Side-chain swaps in an antibody Fv against a Vibrio RelE/ParE toxin

The surface covered by the binder ran across helices, loops and strand residues of a RelE/ParE family toxin from a Vibrio type II toxin-antitoxin system. It mixed aromatic and polar side chains with charges of both signs. All structures and binding outcomes here came from computational prediction, not measurement.

Target: MGAEIVYTNTFVNNIDERIHHLSQWNESTDAIIERLDSLIARFEGVVSEHAFSCQLCNELSQLGIYTVRQYTYDDFRILYEVDEDTNTVYALLLLGTKQNIQKALVDYCLLNR

Starting Fv: VH: QVQLVQSGGGVVQPGRSLKLSCLASGYDITVYWMNWVKQRPGRGLEWIGRIFPDNGETHYNQDFKDRFTISRDKSKNTLYLQMNSLRPEDTAVYYCARLHRDILDDWGQGTLVTVSS VL: DIQMTQSPSTLSASVGDRVTITCKASENIYKFLSWYQQKPGKAPKLLIYGASSLQTGVPSRFSGSGSGTDFTLTISSLQPDDFATYYCGQLYDNIYTFGQGTKVEVK

Modelled complex:
């Protein structure tokens, strides 16, 4: 019925990276975790039944890649893709909305080669 | 069924304001980009902007950004267009529309706004 | 913003004619193009998405083709119900843009 949601190892590592980054700005770890929990709950609420309602990732679509969408909430951005054949949503990356997405994508590609 | 029902139009004097409504039934607008489109009499379609009601994120055609504001009420499943400092060239039919899979796949019936002195 | 240019602006045709409408984008939009039909006093209706995919319920006499910057809507055999105005539209970088429209009218 609803889509299965799979979080990549990179996404999970991004959670730790966001917590570390945000804790440097006088936000308590408990508050950051609560924000991330809310983000995940809202993301799942949208994409489990409406995986194609979120916008395409503009940076990737401008390069002709239109399989990656993004969900934005509370200064976070989740990049995900949908496998329609298996009805599965893959949460690929978690970024801050002001984070340089081109650099993040280049770093991801270099690490995976 | 999925339906967008519009209201709030009418005749208004230049310089005044008007707020249009678009009520969705059959689905939850919070999980779709909702759009407003203008069509002047005998003219083409002109996109005004959109909102993602879940988080309130908006994008606008620059021609409208200074005078028009898109908002929503999630509890009423309703989309709004606030139009300020109205001009005669704002005389048009205004449509709301749902964006799904990056296409405008469901449209309201349209609301006529007439700006005349 | 991306400019969408339709041609022709007006087209006179008879029932049974093959009708071709073109839409040109100012930049590469890959296959991110839709076609809409609008009759007087009615809201637009989606016909084709992804340049070539027919929306559910749209007759097979409608077809779309193209990618990149040049796109075509074809009606293989015009029917009385097809006299209307047609618009191309596309979403790129958060901005939706329509062509200016093509009116298909009785010859």
């Amino acid at each position: 019925m609803g889509a299965e949601i799979v979080y990549t190892n990179t996404f999970v590592n991004n959670i730790d990276e966001r917590i570390h980054h945000l804790s440097q700005w006088n936000e308590s770890t408990d508050a950051i975790i609560e924000r991330l929990d809310s983000l995940i709950a809202r993301f799942e609420g949208v994409v489990s039944e409406h995986a194609f309602s979120c916008q395409l990732c503009n940076e990737l679509s401008q390069l002709g890649i239109y399989t990656v969408r993004q969900y934005t909430y509370d200064d976070f951005r989740i990049l995900y893709e949908v496998d329609e054949d298996t009805n599965t949503v893959y949460a690929l990356l978690l970024l801050g909305t002001k984070q340089n997405i081109q650099k993040a994508l280049v770093d991801y590609c270099l690490l995976n080669r | 069924q999925v339906q967008l029902v519009q209201s709030g139009g009418g005749v208004v004097q230049p310089g005044r304001s008007l707020k249009l409504s678009c009520l969705a039934s059959g689905y939850d607008i919070t999980v779709y980009w909702m759009n407003w489109v203008k069509q002047r009499p005998g003219r083409g379609l002109e996109w005004i902007g959109r909102i993602f009601p879940d988080n309130g994120e908006t994008h606008y055609n620059q021609d409208f950004k200074d005078r028009f504001t898109i908002s929503r009420d999630k509890s009423k499943n309703t989309l709004y267009l606030q139009m300020n400092s109205l001009r005669p060239e704002d005389t048009a039919v205004y449509y709301c529309a749902r964006l799904h899979r990056d296409i405008l796949d469901d449209w309201g019936q349209g609301t006529l706004v007439t700006v005349s002195s | 913003d991306i400019q969408m240019t339709q041609s022709p602006s007006t087209l006179s045709a008879s029932v049974g004619d093959r009708v071709t409408i073109t839409c040109k984008a100012s930049e590469n939009i890959y296959k991110f193009l839709s076609w809409y039909q609008q009759k007087p006093g009615k809201a637009p209706k989606l016909l084709i998405y992804g340049a070539s995919s027919l929306q559910t319920g749209v007759p097979s006499r409608f077809s779309g083709s193209g990618s990149g910057t040049d796109f075509t809507l074809t009606i293989s055999s015009l029917q009385p119900d097809d006299f209307a105005t047609y618009y191309c539209g596309q979403l790129y970088d958060n901005i939706y843009t329509f062509g200016q429209g093509t009116k298909v009218e009785v010859k």

Numbering runs sequentially along each chain. Each step was compared with the baseline, the best design to that point.

The first step put aspartate in place of heavy Glu57, serine in place of heavy Arg101 and lysine in place of light Phe32, rendering the binder far less potent in prediction. No reliable pose emerged. Arg101, in CDR-H3, had lain against target Phe52 and formed a salt bridge with Glu84, which serine cannot do.

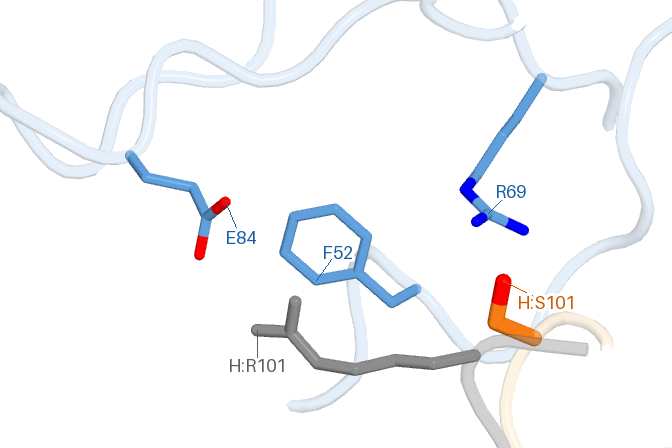
Serine (orange) in place of heavy Arg101 (gray), overlaid on the earlier pose, with target Phe52, Arg69 and Glu84 (blue). In every panel, a dashed line is a polar contact in that particular model; a bond that most other predictions lack is treated as absent in the text.

With phenylalanine in place of heavy Glu57, leucine in place of heavy Arg101 and tyrosine in place of light Asp93, predicted affinity came out far behind. The pose was uncertain, but leucine offered no charge to target Glu84.

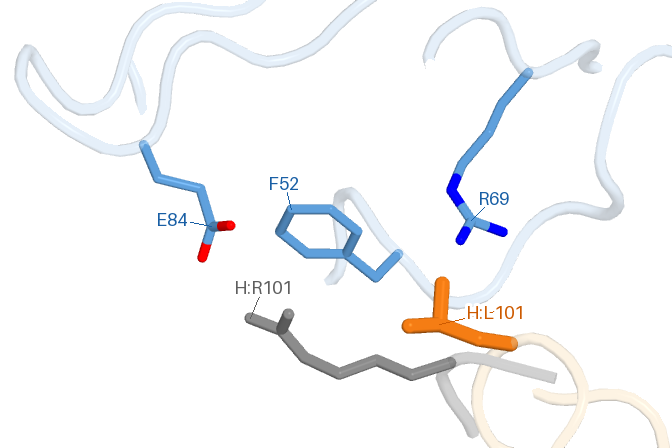
Leucine in place of heavy Arg101, overlaid on the earlier pose, with target Phe52 and Glu84.

For glycine in place of light Asp93 and serine in place of light Ile95, both in CDR-L3, modelled binding deteriorated. Asp93's hydrogen bond to target Gln62 disappeared, although heavy Arg50 gained one to target Gln55. Position 95 made no lasting contact either way.

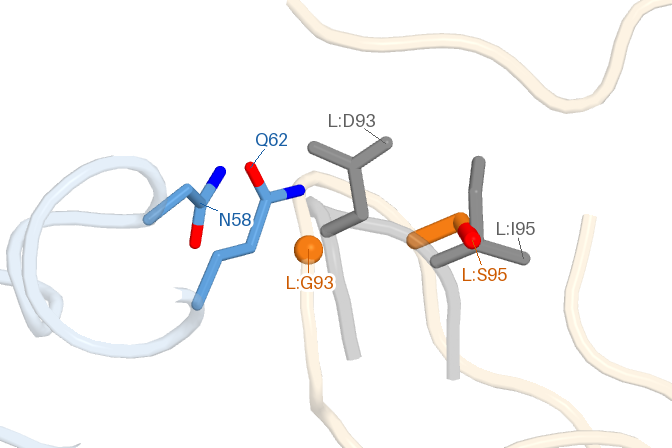
Glycine in place of light Asp93 and serine in place of Ile95, with target Asn58 and Gln62.

Histidine in place of heavy Tyr32, with valine in place of light Ile29, was predicted to reduce affinity, and left the pose unresolved. Tyr32, in CDR-H1, had hydrogen-bonded to target His50 and rested on Ser53; the shorter histidine may not have managed both.

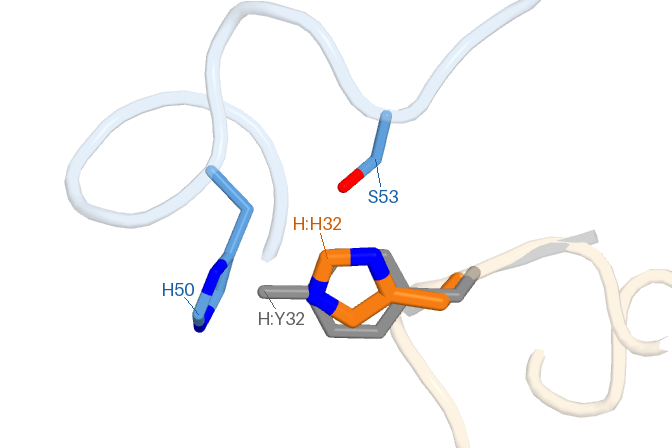
Histidine in place of heavy Tyr32, with target His50 and Ser53.

Glutamine in place of heavy Glu57, arginine in place of heavy His100 and threonine in place of light Tyr92 made the binder much less potent in the model. No dependable pose formed. Tyr92 had packed against target Gln62, while the other two had only grazed the toxin.

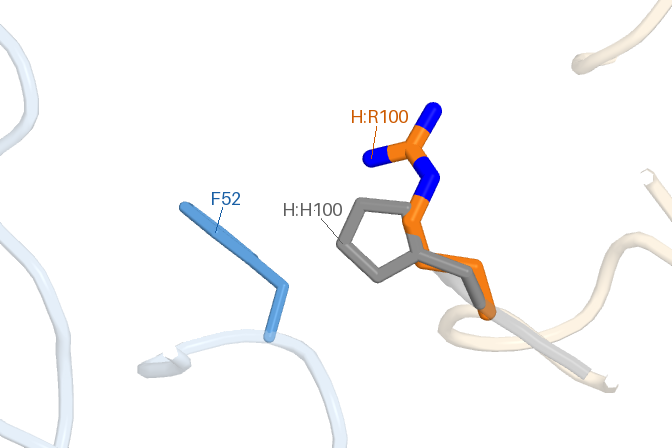
Arginine in place of heavy His100, overlaid on the earlier pose, with target Phe52.

With serine in place of heavy Asp28, leucine in place of light Phe32 and glycine in place of light Asp93, computed affinity came out far ahead, and this became the baseline. Leucine, in CDR-L1, kept the contact with target Tyr66, glycine gave up the bond to Gln62, and position 28 made no steady contact. The contacts did not explain the gain, though Gly93 evidently could belong to either a better or a worse design.

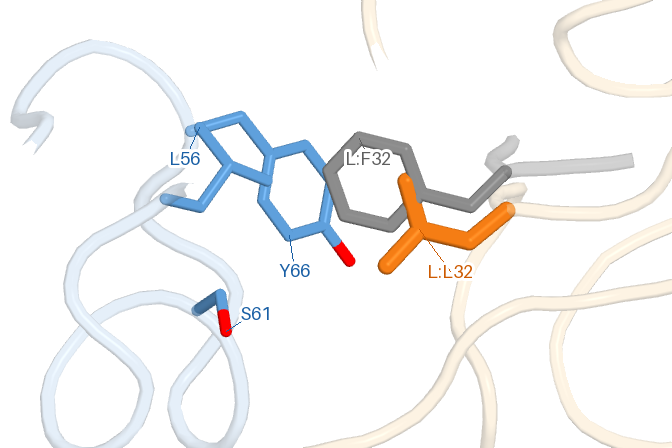
Leucine in place of light Phe32, with target Leu56, Ser61 and Tyr66.

For phenylalanine in place of heavy Trp33, asparagine in place of heavy Asp54 and glutamate in place of light Tyr30, predicted binding weakened. The pose shifted. Neutral asparagine, in CDR-H2, kept a hydrogen bond to target Tyr71 but lost the salt bridge to Arg42. Glutamate retained only Tyr66 from a patch that had included target Gln62, Leu63 and Gly64.

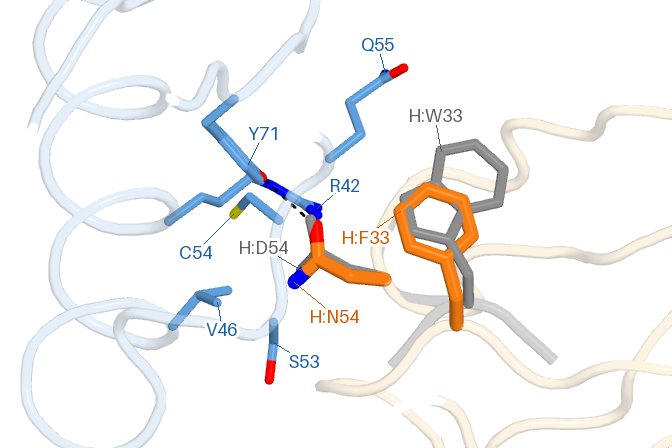
Asparagine in place of heavy Asp54 and phenylalanine in place of Trp33, with target Arg42, Ser53, Gln55 and Tyr71.

Glutamine in place of heavy Asn55, with glycine in place of light Tyr30, was predicted to enhance affinity, and both swaps were carried forward. The longer glutamine kept the hydrogen bond to the backbone of target Thr72 and also reached Tyr73. Glycine surrendered the tyrosine's packing, which therefore seemed dispensable. Heavy Phe52 moved from target Tyr71 to Val46, heavy Asp54 also left Tyr71, and heavy Arg50 and Asp102 engaged target Gln55.

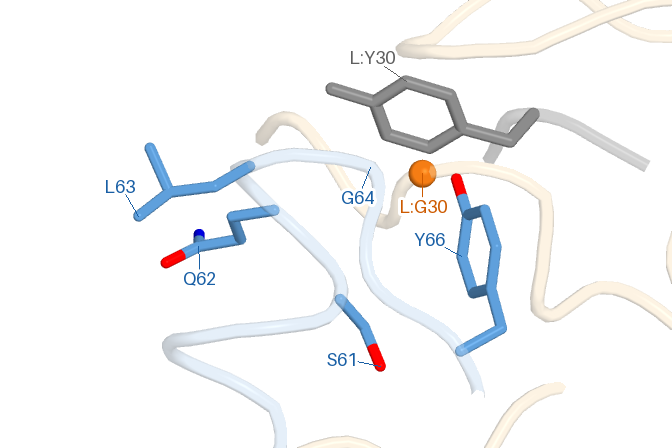
Glycine in place of light Tyr30, with target Ser61, Gln62, Leu63, Gly64 and Tyr66.

Serine in place of heavy Phe52 and phenylalanine in place of light Leu32 left the binder far less potent in prediction, without a credible pose. Serine removed the ring covering target Val46, and the restored phenylalanine may have crowded the space leucine now filled among target Leu56, Ser61 and Tyr66.

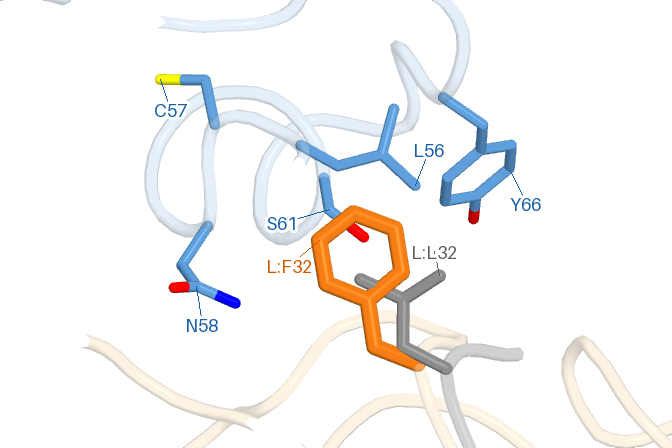
Phenylalanine in place of light Leu32, with target Leu56, Ser61 and Tyr66.

With phenylalanine in place of heavy Arg50, isoleucine in place of heavy Arg101 and valine in place of light Gly93, expected affinity fell well behind. No pose was convincing. The hydrophobic side chains could not reproduce the arginines' bonds to target Gln55 and Glu84, and valine may have disturbed the backbone through which Gly93 bonded to target Gln55 and Asn58.

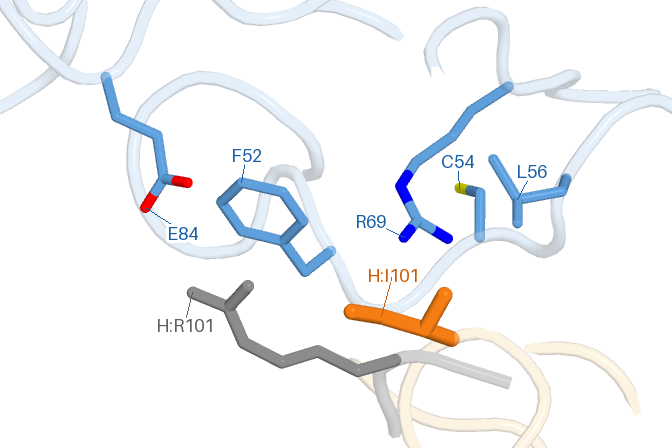
Isoleucine in place of heavy Arg101, overlaid on the earlier pose, with target Phe52 and Glu84.

For phenylalanine in place of heavy Tyr32, asparagine in place of heavy Phe52 and lysine in place of light Asn28, modelled binding declined. Lacking the hydroxyl, phenylalanine touched target His50 without a hydrogen bond. Asparagine lost target Val46, and lysine lost Asn28's hydrogen bonds to Gln62.

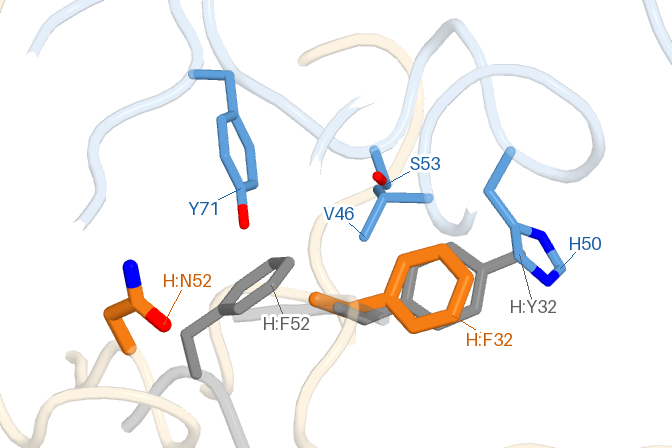
Phenylalanine in place of heavy Tyr32 and asparagine in place of heavy Phe52, with target Val46, His50 and Ser53.

Phenylalanine in place of heavy Arg101, with valine in place of light Leu32, was predicted to reduce affinity sharply. The pose could not be trusted. A ring could not pair with target Glu84, and valine was perhaps too short to reach Tyr66.

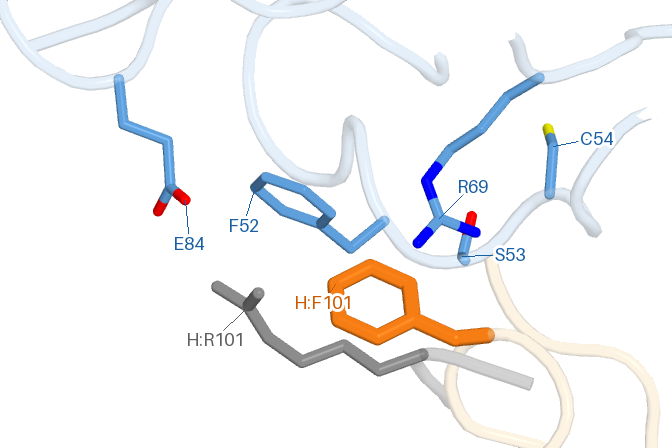
Phenylalanine in place of heavy Arg101, overlaid on the earlier pose, with target Phe52 and Glu84.

Tyrosine in place of heavy Arg101, histidine in place of light Asn28 and isoleucine in place of light Tyr92 rendered the modelled binder much less potent, with no settled pose. Besides removing the salt bridge, the swaps replaced both side chains that had hydrogen-bonded to target Gln62.

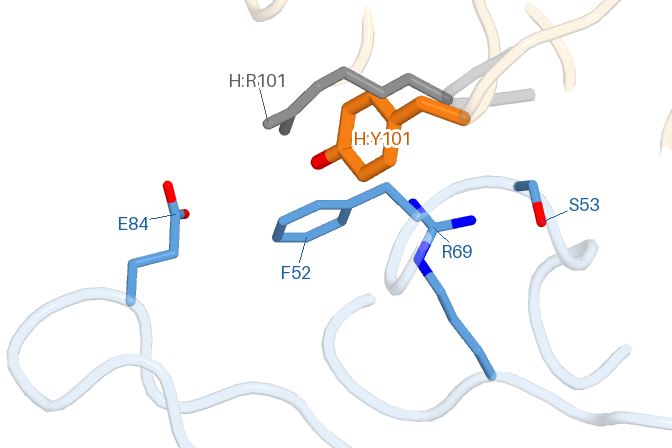
Tyrosine in place of heavy Arg101, with target Phe52 and Glu84.

With asparagine in place of heavy Arg50, tyrosine in place of heavy Arg101 and threonine in place of light Tyr92, computed affinity trailed badly. The pose was again doubtful. The shorter side chains at 50 and 92 probably fell short of target Gln55 and Gln62, and Glu84 again lacked its charged partner.

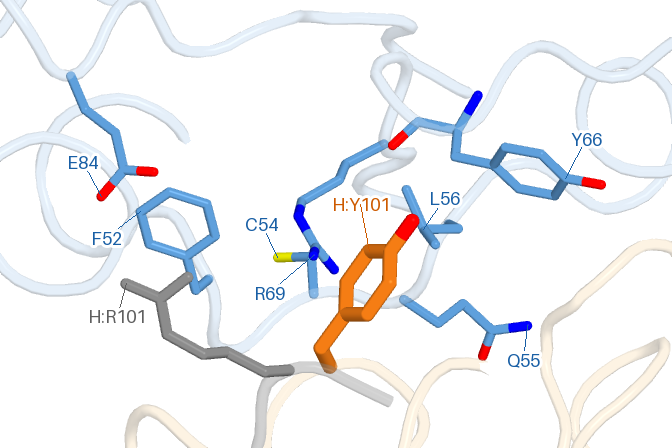
Tyrosine in place of heavy Arg101, overlaid on the earlier pose, with target Phe52, Arg69 and Glu84.

For histidine in place of heavy Tyr32 and tyrosine in place of heavy Asp54, predicted binding deteriorated. Histidine bonded to target Ser53 instead of His50. Tyrosine lay against target Arg42 and Val46, trading a salt bridge for packing.

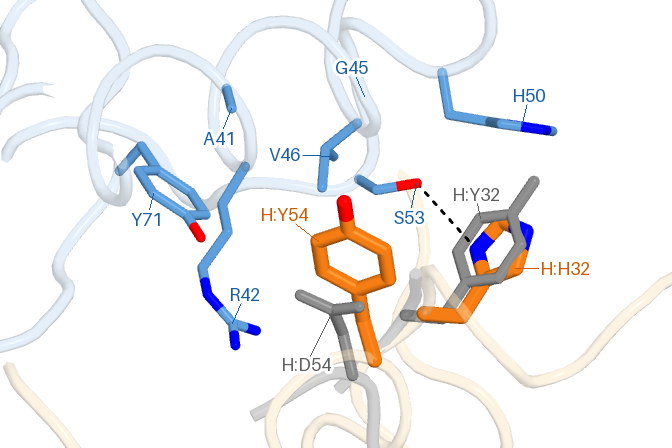
Tyrosine in place of heavy Asp54 and histidine in place of Tyr32, with target Arg42, Val46, His50 and Ser53.

Serine in place of heavy Tyr32, glutamate in place of heavy Asp54 and serine in place of heavy Leu99 were predicted to lower affinity. Glutamate preserved the bridge to target Arg42 and added Val46 and Tyr71, but neither serine held a contact, and heavy Arg50, Phe52 and Gln55 lost earlier partners. Keeping the charge was apparently not enough.

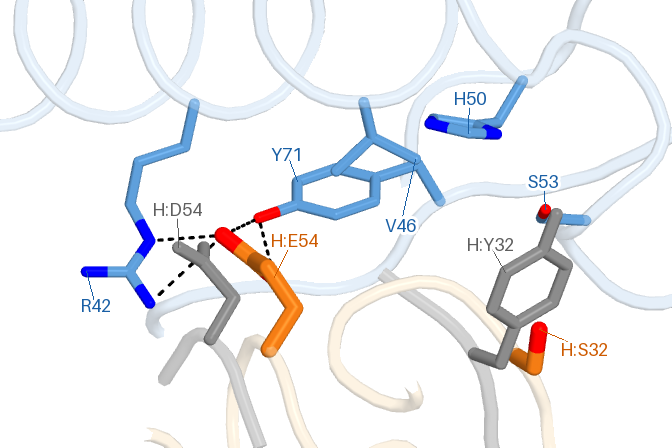
Glutamate in place of heavy Asp54 and serine in place of Tyr32, with target Arg42, His50 and Tyr71.

Tyrosine in place of heavy Arg50, leucine in place of heavy Asp102 and tyrosine in place of light Gly93 made the binder far less potent in prediction. No clear pose remained. Asp102 had paired with target Arg69 and bonded to the backbone of Leu56, and leucine's side chain could do neither.

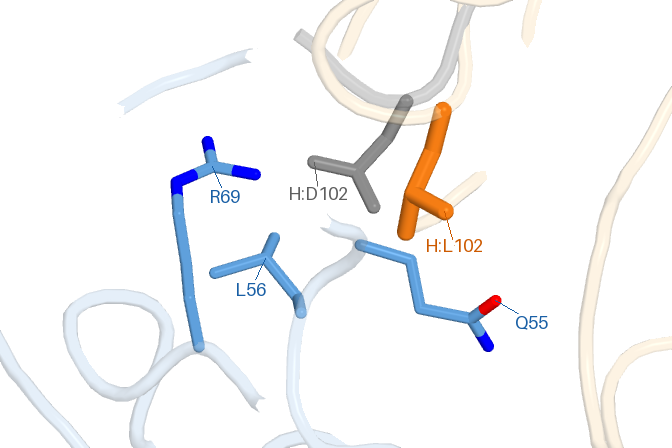
Leucine in place of heavy Asp102, overlaid on the earlier pose, with target Gln55, Leu56 and Arg69.

The best design was that of the eighth step, carrying heavy Ser28 and Gln55 with light Gly30, Leu32 and Gly93. Its predicted binding far exceeded that of the start, with moderate confidence in the interface.

Final Fv: VH: QVQLVQSGGGVVQPGRSLKLSCLASGYSITVYWMNWVKQRPGRGLEWIGRIFPDQGETHYNQDFKDRFTISRDKSKNTLYLQMNSLRPEDTAVYYCARLHRDILDDWGQGTLVTVSS VL: DIQMTQSPSTLSASVGDRVTITCKASENIGKLLSWYQQKPGKAPKLLIYGASSLQTGVPSRFSGSGSGTDFTLTISSLQPDDFATYYCGQLYGNIYTFGQGTKVEVK

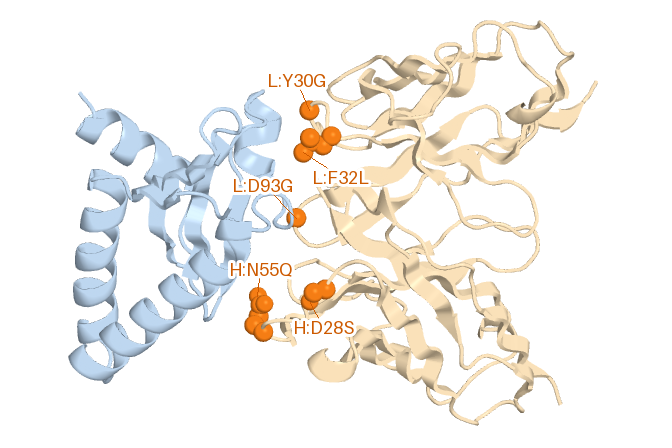
The final complex, with the target pale blue, the binder pale orange and the changed side chains as orange spheres.

Since swaps always came in groups, preferences at single positions remained inferences. The predictions favored complementary charges: heavy Arg101 against target Glu84 and Phe52, heavy Asp102 against Arg69, and an acid at heavy 54 against Arg42. They also favored heavy Tyr32 bonding to target His50, heavy Phe52 covering Val46, heavy Arg50 reaching target Gln55, and heavy Gln55 spanning Thr72 and Tyr73. In the light chain they favored leucine at 32 beside target Tyr66, Asn28 and Tyr92 around Gln62, and glycine at 30 and 93. The swaps to avoid, by these predictions, were those that neutralised a salt bridge, replaced Tyr32 or Phe52 in the heavy chain or Tyr92 in the light, or put bulk at light 93.